Client: What are the two sequences?

Consultant: The target is a bacterial cyclophilin-like fold protein, possibly just one domain of it: MPDTVRLSIDYQTFEIALYDNATTRAMCAALPQTIAMTRWGGEYYGSFSTRIAVDSDRRSDFQPGEVALWPAGNAFCIFFGPTPVSTGETPRMASPGVAIGKIAGDIEALHEMDDDIVATLSK

The starting binder is a nanobody, numbered sequentially rather than by an antibody scheme: QVQLQESGGGLVQAGGSLRLSCAASGSSGIIKNMGWYRQAPGKQREFVAISLNGVIVYAGSVKGRFTISRDNAKNTVYLQMNSLEPEDTAVYYCNVNHNGRQYWGQGTQVTVSA

Modelled complex:
């Protein structure tokens, strides 16, 4: 399993430092993925084209820059701010999901993107 | 600009039912992210039921008793509340997330008597 994967949105490229867990390994085995994503507060979410096997370790609270798998939607999630279900200023997923990794570096470009985006996730 | 109009609150006996409605107007296109939240006196607002591009999530305390549904032609979201309990007493708010912005209704009071 690689230490990082590449996230491309339009002309922007981000590196994601992966956490090592069974769900991350399953996601990597399904790459590359092109994902149509929708904004929800400080989050983008979009379904993978294939079902990703889910690790049992889940949480609801995330940090800006974290990426996750949302089992209810079979979705890739990118967090960059509070969501409508957040209890404070940090991101909160709609229901518990699996942390996949964190974007290395600056994420400010995410705040300026459109309501709908197309992301490519690759090794 | 999205405008939200809520209705359906009121006083009901424990075990009873209510149906809330939230009509969204003033938007172009389909609103993908709609939901219901509630706030009881002295407590933080909590989500009740949300629909995220057709994927539905319920708060654990209402699962099996409440049902969220939607009429796409009217951009209206509903909350059917069955088997109501006194702890469901709260102001219920509709929330819409559209074009990078959140919109909140003014709230409708639901009071469940023992």
């Amino acid at each position: 399993m690689p230490d990082t994967v590449r996230l491309s949105i339009d002309y922007q490229t981000f590196e994601i430092a992966l956490y090592d867990n069974a769900t991350t390994r399953a996601m990597c085995a399904a790459l590359p993925q092109t994902i149509a994503m929708t904004r929800w507060g400080g989050e983008y979410y979009g379904s993978f084209s294939t079902r990703i096997a889910v690790d049992s370790d889940r949480r609801s609270d995330f940090q800006p820059g974290e990426v996750a798998l949302w089992p209810a939607g079979n979705a890739f999630c990118i967090f960059f701010g509070p969501t409508p279900v957040s209890t404070g200023e940090t991101p909160r997923m709609a229901s518990p999901g699996v942390a996949i990794g964190k974007i290395a570096g600056d994420i400010e470009a995410l705040h300026e993107m459109d309501d709908d985006i197309v992301a490519t996730l690759s090794k | 600009q999205v405008q939200l109009q809520e209705s359906g609150g009121g006083l009901v006996q424990a075990g009873g039912s209510l149906r809330l409605s939230c009509a969204a107007s003033g938007s172009s296109g389909i609103i993908k992210n709609m939901g219901w939240y509630r706030q009881a006196p002295g407590k933080q607002r909590e989500f009740v039921a949300i629909s995220l591009n057709g994927v539905i999530v319920y708060a654990g305390s209402v699962k099996g008793r409440f049902t969220i549904s939607r009429d796409n032609a009217k951009n209206t979201v509903y909350l059917q509340m069955n088997s109501l309990e006194p702890e469901d007493t709260a102001v219920y708010y509709c929330n819409v997330n559209h074009n990078g912005r959140q919109y909140w209704g003014q709230g409708t009071q639901v009071t469940v008597s023992a």

Client: Where is the site?

Consultant: It spans the target's strand residues T38, R39, W40, Y45, W70 and D116, helical residues including A72 and G73, and loop residues including G41, P84, V85, A94 and D115. All structures and binding effects here come from a model, with nothing measured. Each design is compared with the best so far, the working design.

Client: Up, down or flat: binding after G54S in the nanobody?

Consultant: Flat, as predicted. Neither residue at this CDR2 position makes steady contact with the target. Nearby, the binder's N53 stops packing against target Y45 and its V55 leaves target G73, at no evident cost. G54 stays.

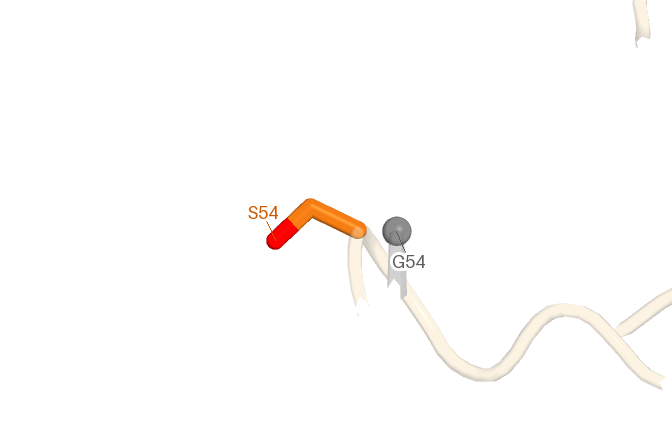
G54S has no target residue near enough to draw; close-ups show old side chains in gray, new ones in orange and target residues in blue. In every panel, a dashed line is a polar contact in that particular model; some don't hold up in repeat predictions, and the text doesn't count them.

Client: True or false: N33Q strengthens binding.

Consultant: False; predicted binding is far weaker. In CDR1, N33 lies against the target's W40 and hydrogen-bonds to its Y45 and R39 backbone. The variant has no reliable placement. Glutamine's extra carbon probably pushes the amide out of register, so N33 stays.

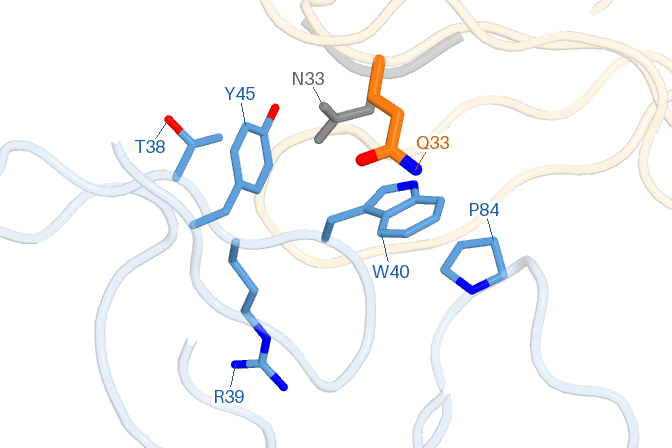
N33Q overlaid on the earlier pose, near target R39, W40 and Y45.

Client: Say we put G29R into the binder. Gain, loss or no real change?

Consultant: A predicted gain. Neither glycine nor arginine at this CDR1 position touches the target consistently, so the contacts don't explain it. G29R joins the working design.

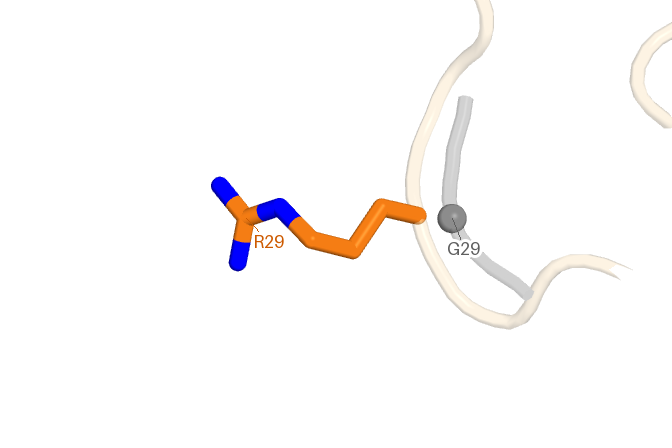
G29R, with no target residue close enough to show.

Client: What's the verdict on L52W, V55Y and N99Y?

Consultant: Unfavorable: much weaker predicted binding. In CDR2, L52 nestles against target W40, Y45 and W70, and V55 against W70, A72 and G73. CDR3's N99 bonds through its backbone to target D115. Three large rings may crowd the interface, but the new arrangement is uncertain. None is kept.

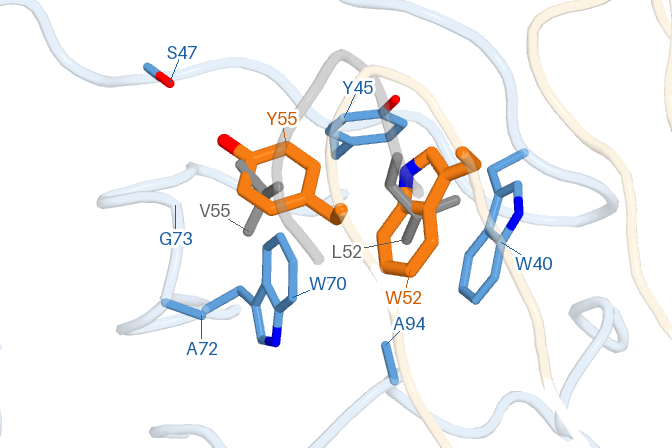
L52W and V55Y beside target W40, Y45, W70, A72 and G73.

Client: Up, down or flat after N33Q, now with R29 present?

Consultant: Far down in the prediction, again without a dependable pose. R29 apparently cannot compensate for disturbing N33's bonds to target R39 and Y45. Asparagine remains.

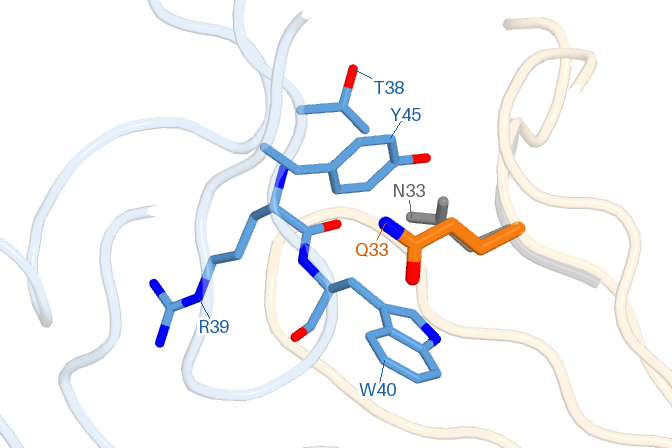
N33Q superimposed on the earlier pose, with target T38, R39, W40 and Y45.

Client: True or false: N33S, I50V and L52D together improve binding.

Consultant: False; modelled binding falls steeply, and the binder's position becomes unclear. All three original residues touch target W40. Serine and valine shorten that reach, while aspartate brings charge to an aromatic patch. Any could be responsible, and all are dropped.

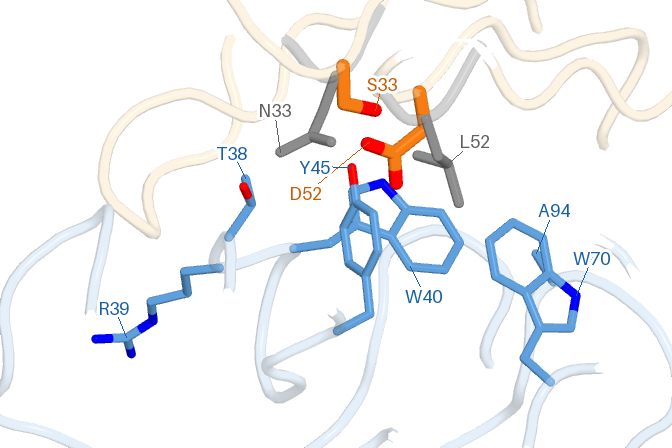
L52D and N33S laid onto the earlier pose, near target W40, Y45 and W70.

Client: Suppose we introduce N97S, N99A and Q102K. Gain, loss or neither?

Consultant: A predicted loss. These CDR3 positions keep their respective contacts with target G41, D115 and P84, and the binder's I50 gains target A94. However, serine lacks N97's packing on target W40, a plausible but unproven cause. The working design stands.

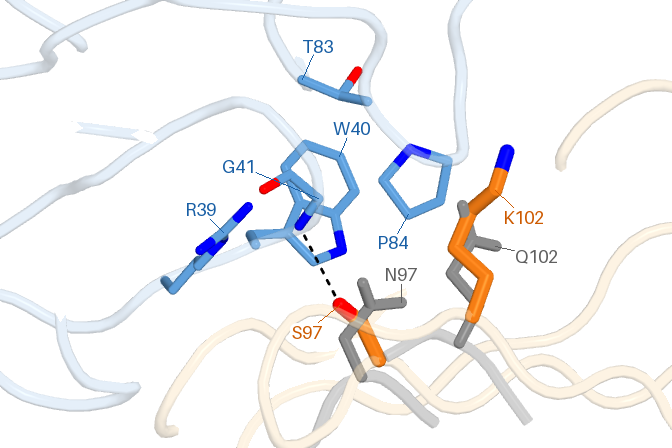
N97S and Q102K near target W40, G41 and P84.

Client: Your verdict on N33F, L52F and N99R?

Consultant: Strongly unfavorable in the model, which finds no convincing fit. Phenylalanine cannot supply N33's side-chain hydrogen bonding, and may be too bulky for L52's place among the target's aromatics. N99R's share is unknown. None carries forward.

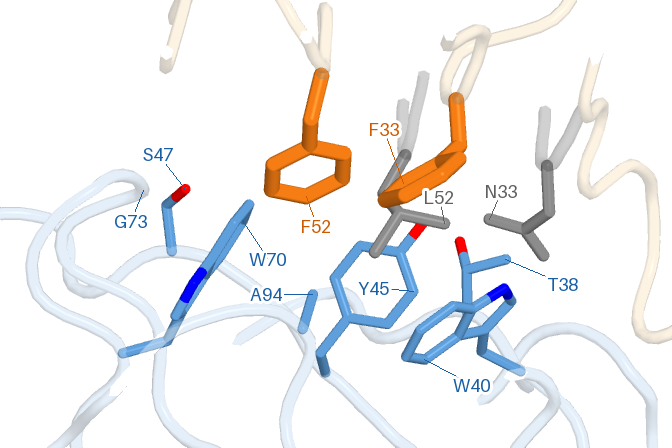
L52F and N33F beside target W40, Y45 and W70.

Client: Does H98F send binding up, down or nowhere?

Consultant: Predicted binding is flat. Both rings at this CDR3 position merely graze target D115, so their polarity probably matters little. H98 stays.

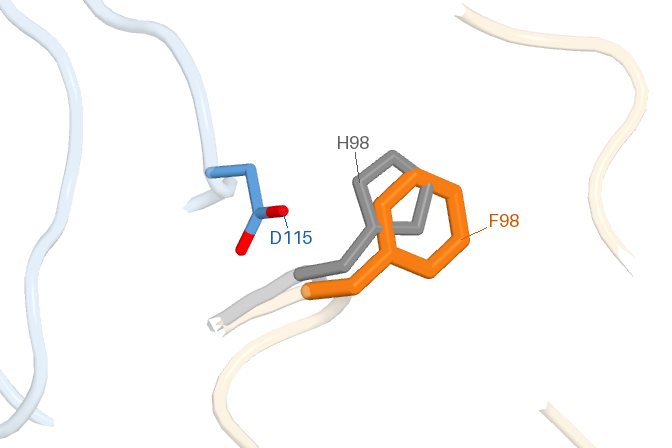
H98F next to target D115.

Client: True or false: L52V strengthens binding.

Consultant: False; expected binding drops sharply, with no trustworthy pose. Valine is still hydrophobic, but shorter and branched nearer the backbone. It probably cannot span target W40, Y45 and W70 as leucine does. L52 is retained.

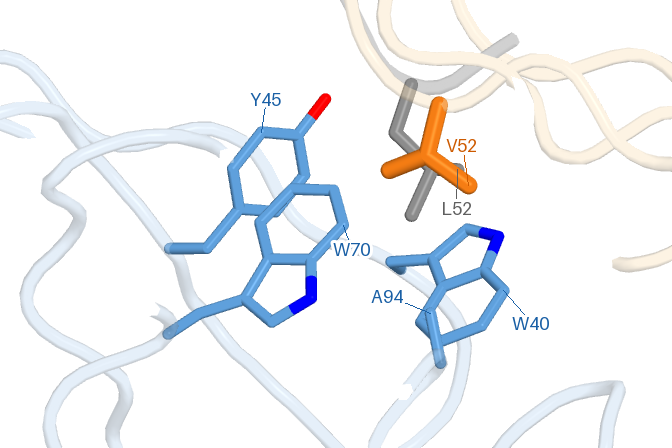
L52V facing target W40, Y45, W70 and A94.

Client: Say we make N33I. Gain, loss or no change?

Consultant: A large predicted loss. Isoleucine still rests on target W40, but the bonds to target R39 and Y45 disappear. The binder's K32 also loses target T38, and its N53 loses target Y45. This suggests N33, which stays, helps seat other residues too.

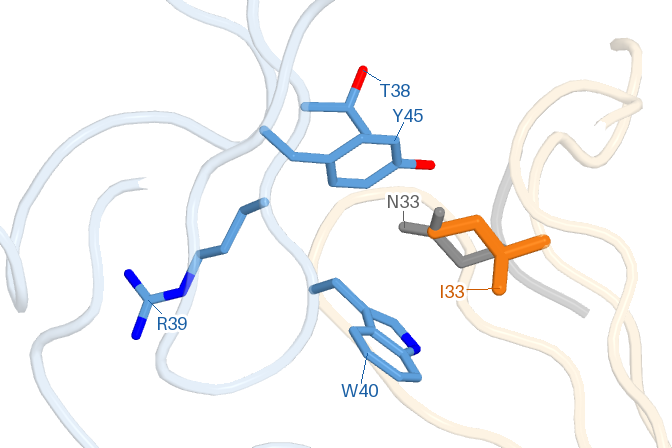
N33I among target T38, R39, W40 and Y45.

Client: What's the verdict on N53Y, V57Y and N99H?

Consultant: Unfavorable: far weaker computed binding, with the geometry unresolved. In CDR2, N53 packs and backbone-bonds against target Y45, while V57 touches target W70 and A94. The tyrosines may not fit, though N99H, by target D115, could contribute. All are discarded.

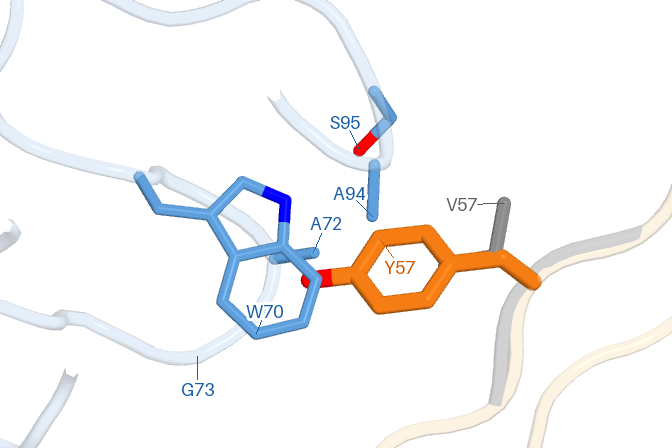
V57Y overlaid on the earlier pose, near target W70, A94 and S95.

Client: Up, down or flat with V55I, N95V and N97I?

Consultant: Well down, the model predicts, and it cannot place the binder with confidence. V55 sits against target W70, and CDR3's N95 only brushes target P84. Isoleucine has no polar group to replace N97's bond to the target's G41 backbone, which is one possible explanation. Nothing is kept.

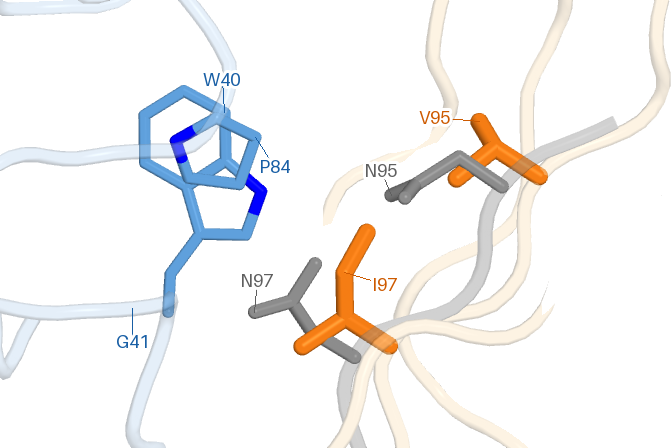
N97I and N95V near target W40, G41 and P84.

Client: True or false: K32R, L52I and Q102G tighten binding.

Consultant: False; predicted binding is much weaker, with no settled pose. Arginine could in principle keep K32's salt bridge to target D116, but glycine removes the side chain against target P84. Isoleucine branches like valine, so L52I is a suspect, though not isolated. The working design is unchanged.

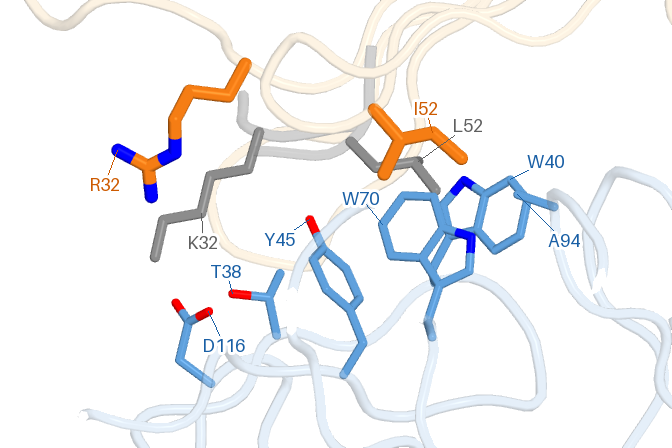
L52I and K32R with target T38, W40, Y45, W70 and D116.

Client: Imagine G100K in the binder. Gain, loss or neither?

Consultant: A gain, by prediction. This CDR3 position keeps its backbone bond to target D115. Lysine adds packing on target R39 and D114 and a hydrogen bond to the target's M113 backbone, which seemingly outweigh R39's nearby positive charge. G100K is carried forward.

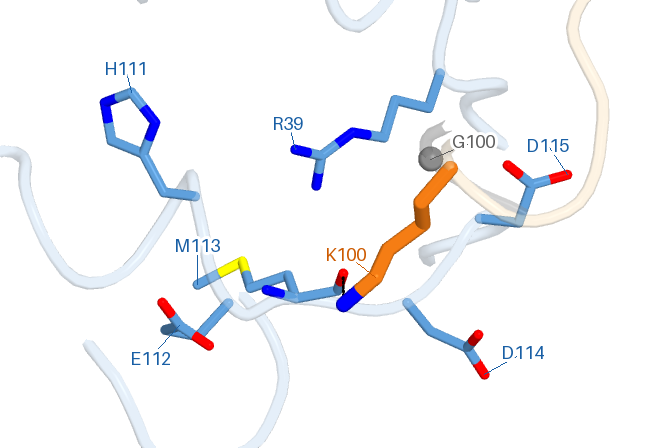
G100K beside target R39, M113, D114 and D115.

Client: And the verdict on I50L, V57I and N95G?

Consultant: Favorable: stronger predicted binding. L50 keeps target W40, and the larger I57 covers target W70, A94 and S95. G95 gives up a marginal contact with target P84, which the binder's N97 now packs against. Closer packing may explain the gain, but no single substitution can take credit. All three enter the working design.

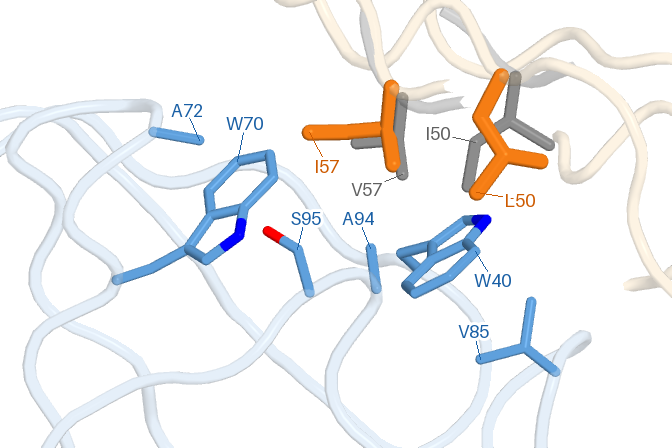
V57I and I50L near target W40, W70, A94 and S95.

Client: Up, down or flat after L52W, V55W and K100Y?

Consultant: Sharply down in the model, with no credible docking arrangement. Two tryptophans may overfill the space that L52 and V55 occupy by target W70. Tyrosine may also forfeit K100's bond to target M113. None is adopted.

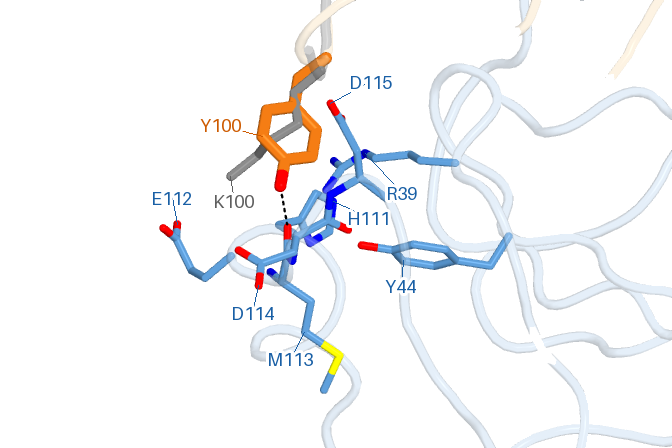
K100Y near target R39, M113, D114 and D115.

Client: True or false: V55M, I57L and N97Y improve binding.

Consultant: False; predicted binding is essentially unchanged. M55 trades target A72 for Y45, and L57 keeps I57's partners. Y97 loses the bond to target G41 and packing on P84, but bonds to R39 and lies against R39, W40 and G41. The binder's N53 and K100 gain bonds to target T38 and H111 respectively, while its L52 loses target W70. These exchanges seem to cancel, so the working design stays.

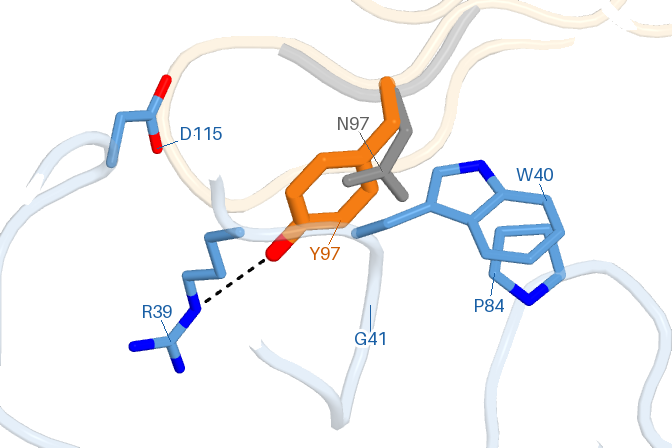
N97Y among target R39, W40, G41 and P84.

Client: Which design is best overall?

Consultant: The one carrying G29R, I50L, V57I, N95G and G100K. It has a confidently modelled interface and far better predicted binding than the start: QVQLQESGGGLVQAGGSLRLSCAASGSSRIIKNMGWYRQAPGKQREFVALSLNGVIIYAGSVKGRFTISRDNAKNTVYLQMNSLEPEDTAVYYCGVNHNKRQYWGQGTQVTVSA

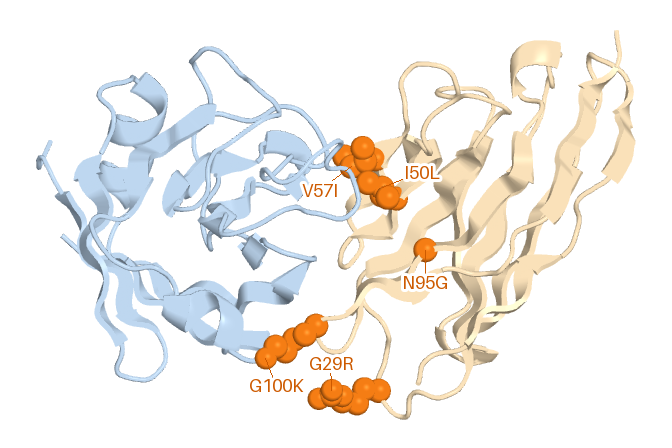
The final complex, with the target pale blue, the binder pale orange and the changed side chains as orange spheres.

Client: So what does this target want from a binder?

Consultant: The predictions favor a close fit to its aromatic W40, Y45 and W70. On the binder, that means asparagine at 33, hydrogen-bonding beside W40, and leucine at 52, touching all three rings. Every design replacing either fares far worse, even with similar side chains.

Around that core, the predictions favor medium-sized aliphatic residues at binder positions 50, 55 and 57. Position 97 seems to need both packing and hydrogen bonding, from asparagine or, in one combination, tyrosine. K32 pairs with target D116, and K100 reaches target M113, while the binder's Y37, F47 and Q102 cover target P84 and V85. R29 is favored for reasons the contacts don't show.

Avoid resizing binder residues 33 and 52 or making 33 nonpolar. Be wary too of new aromatic rings in CDR2, which appear only in combined substitutions but always accompany much weaker predicted binding.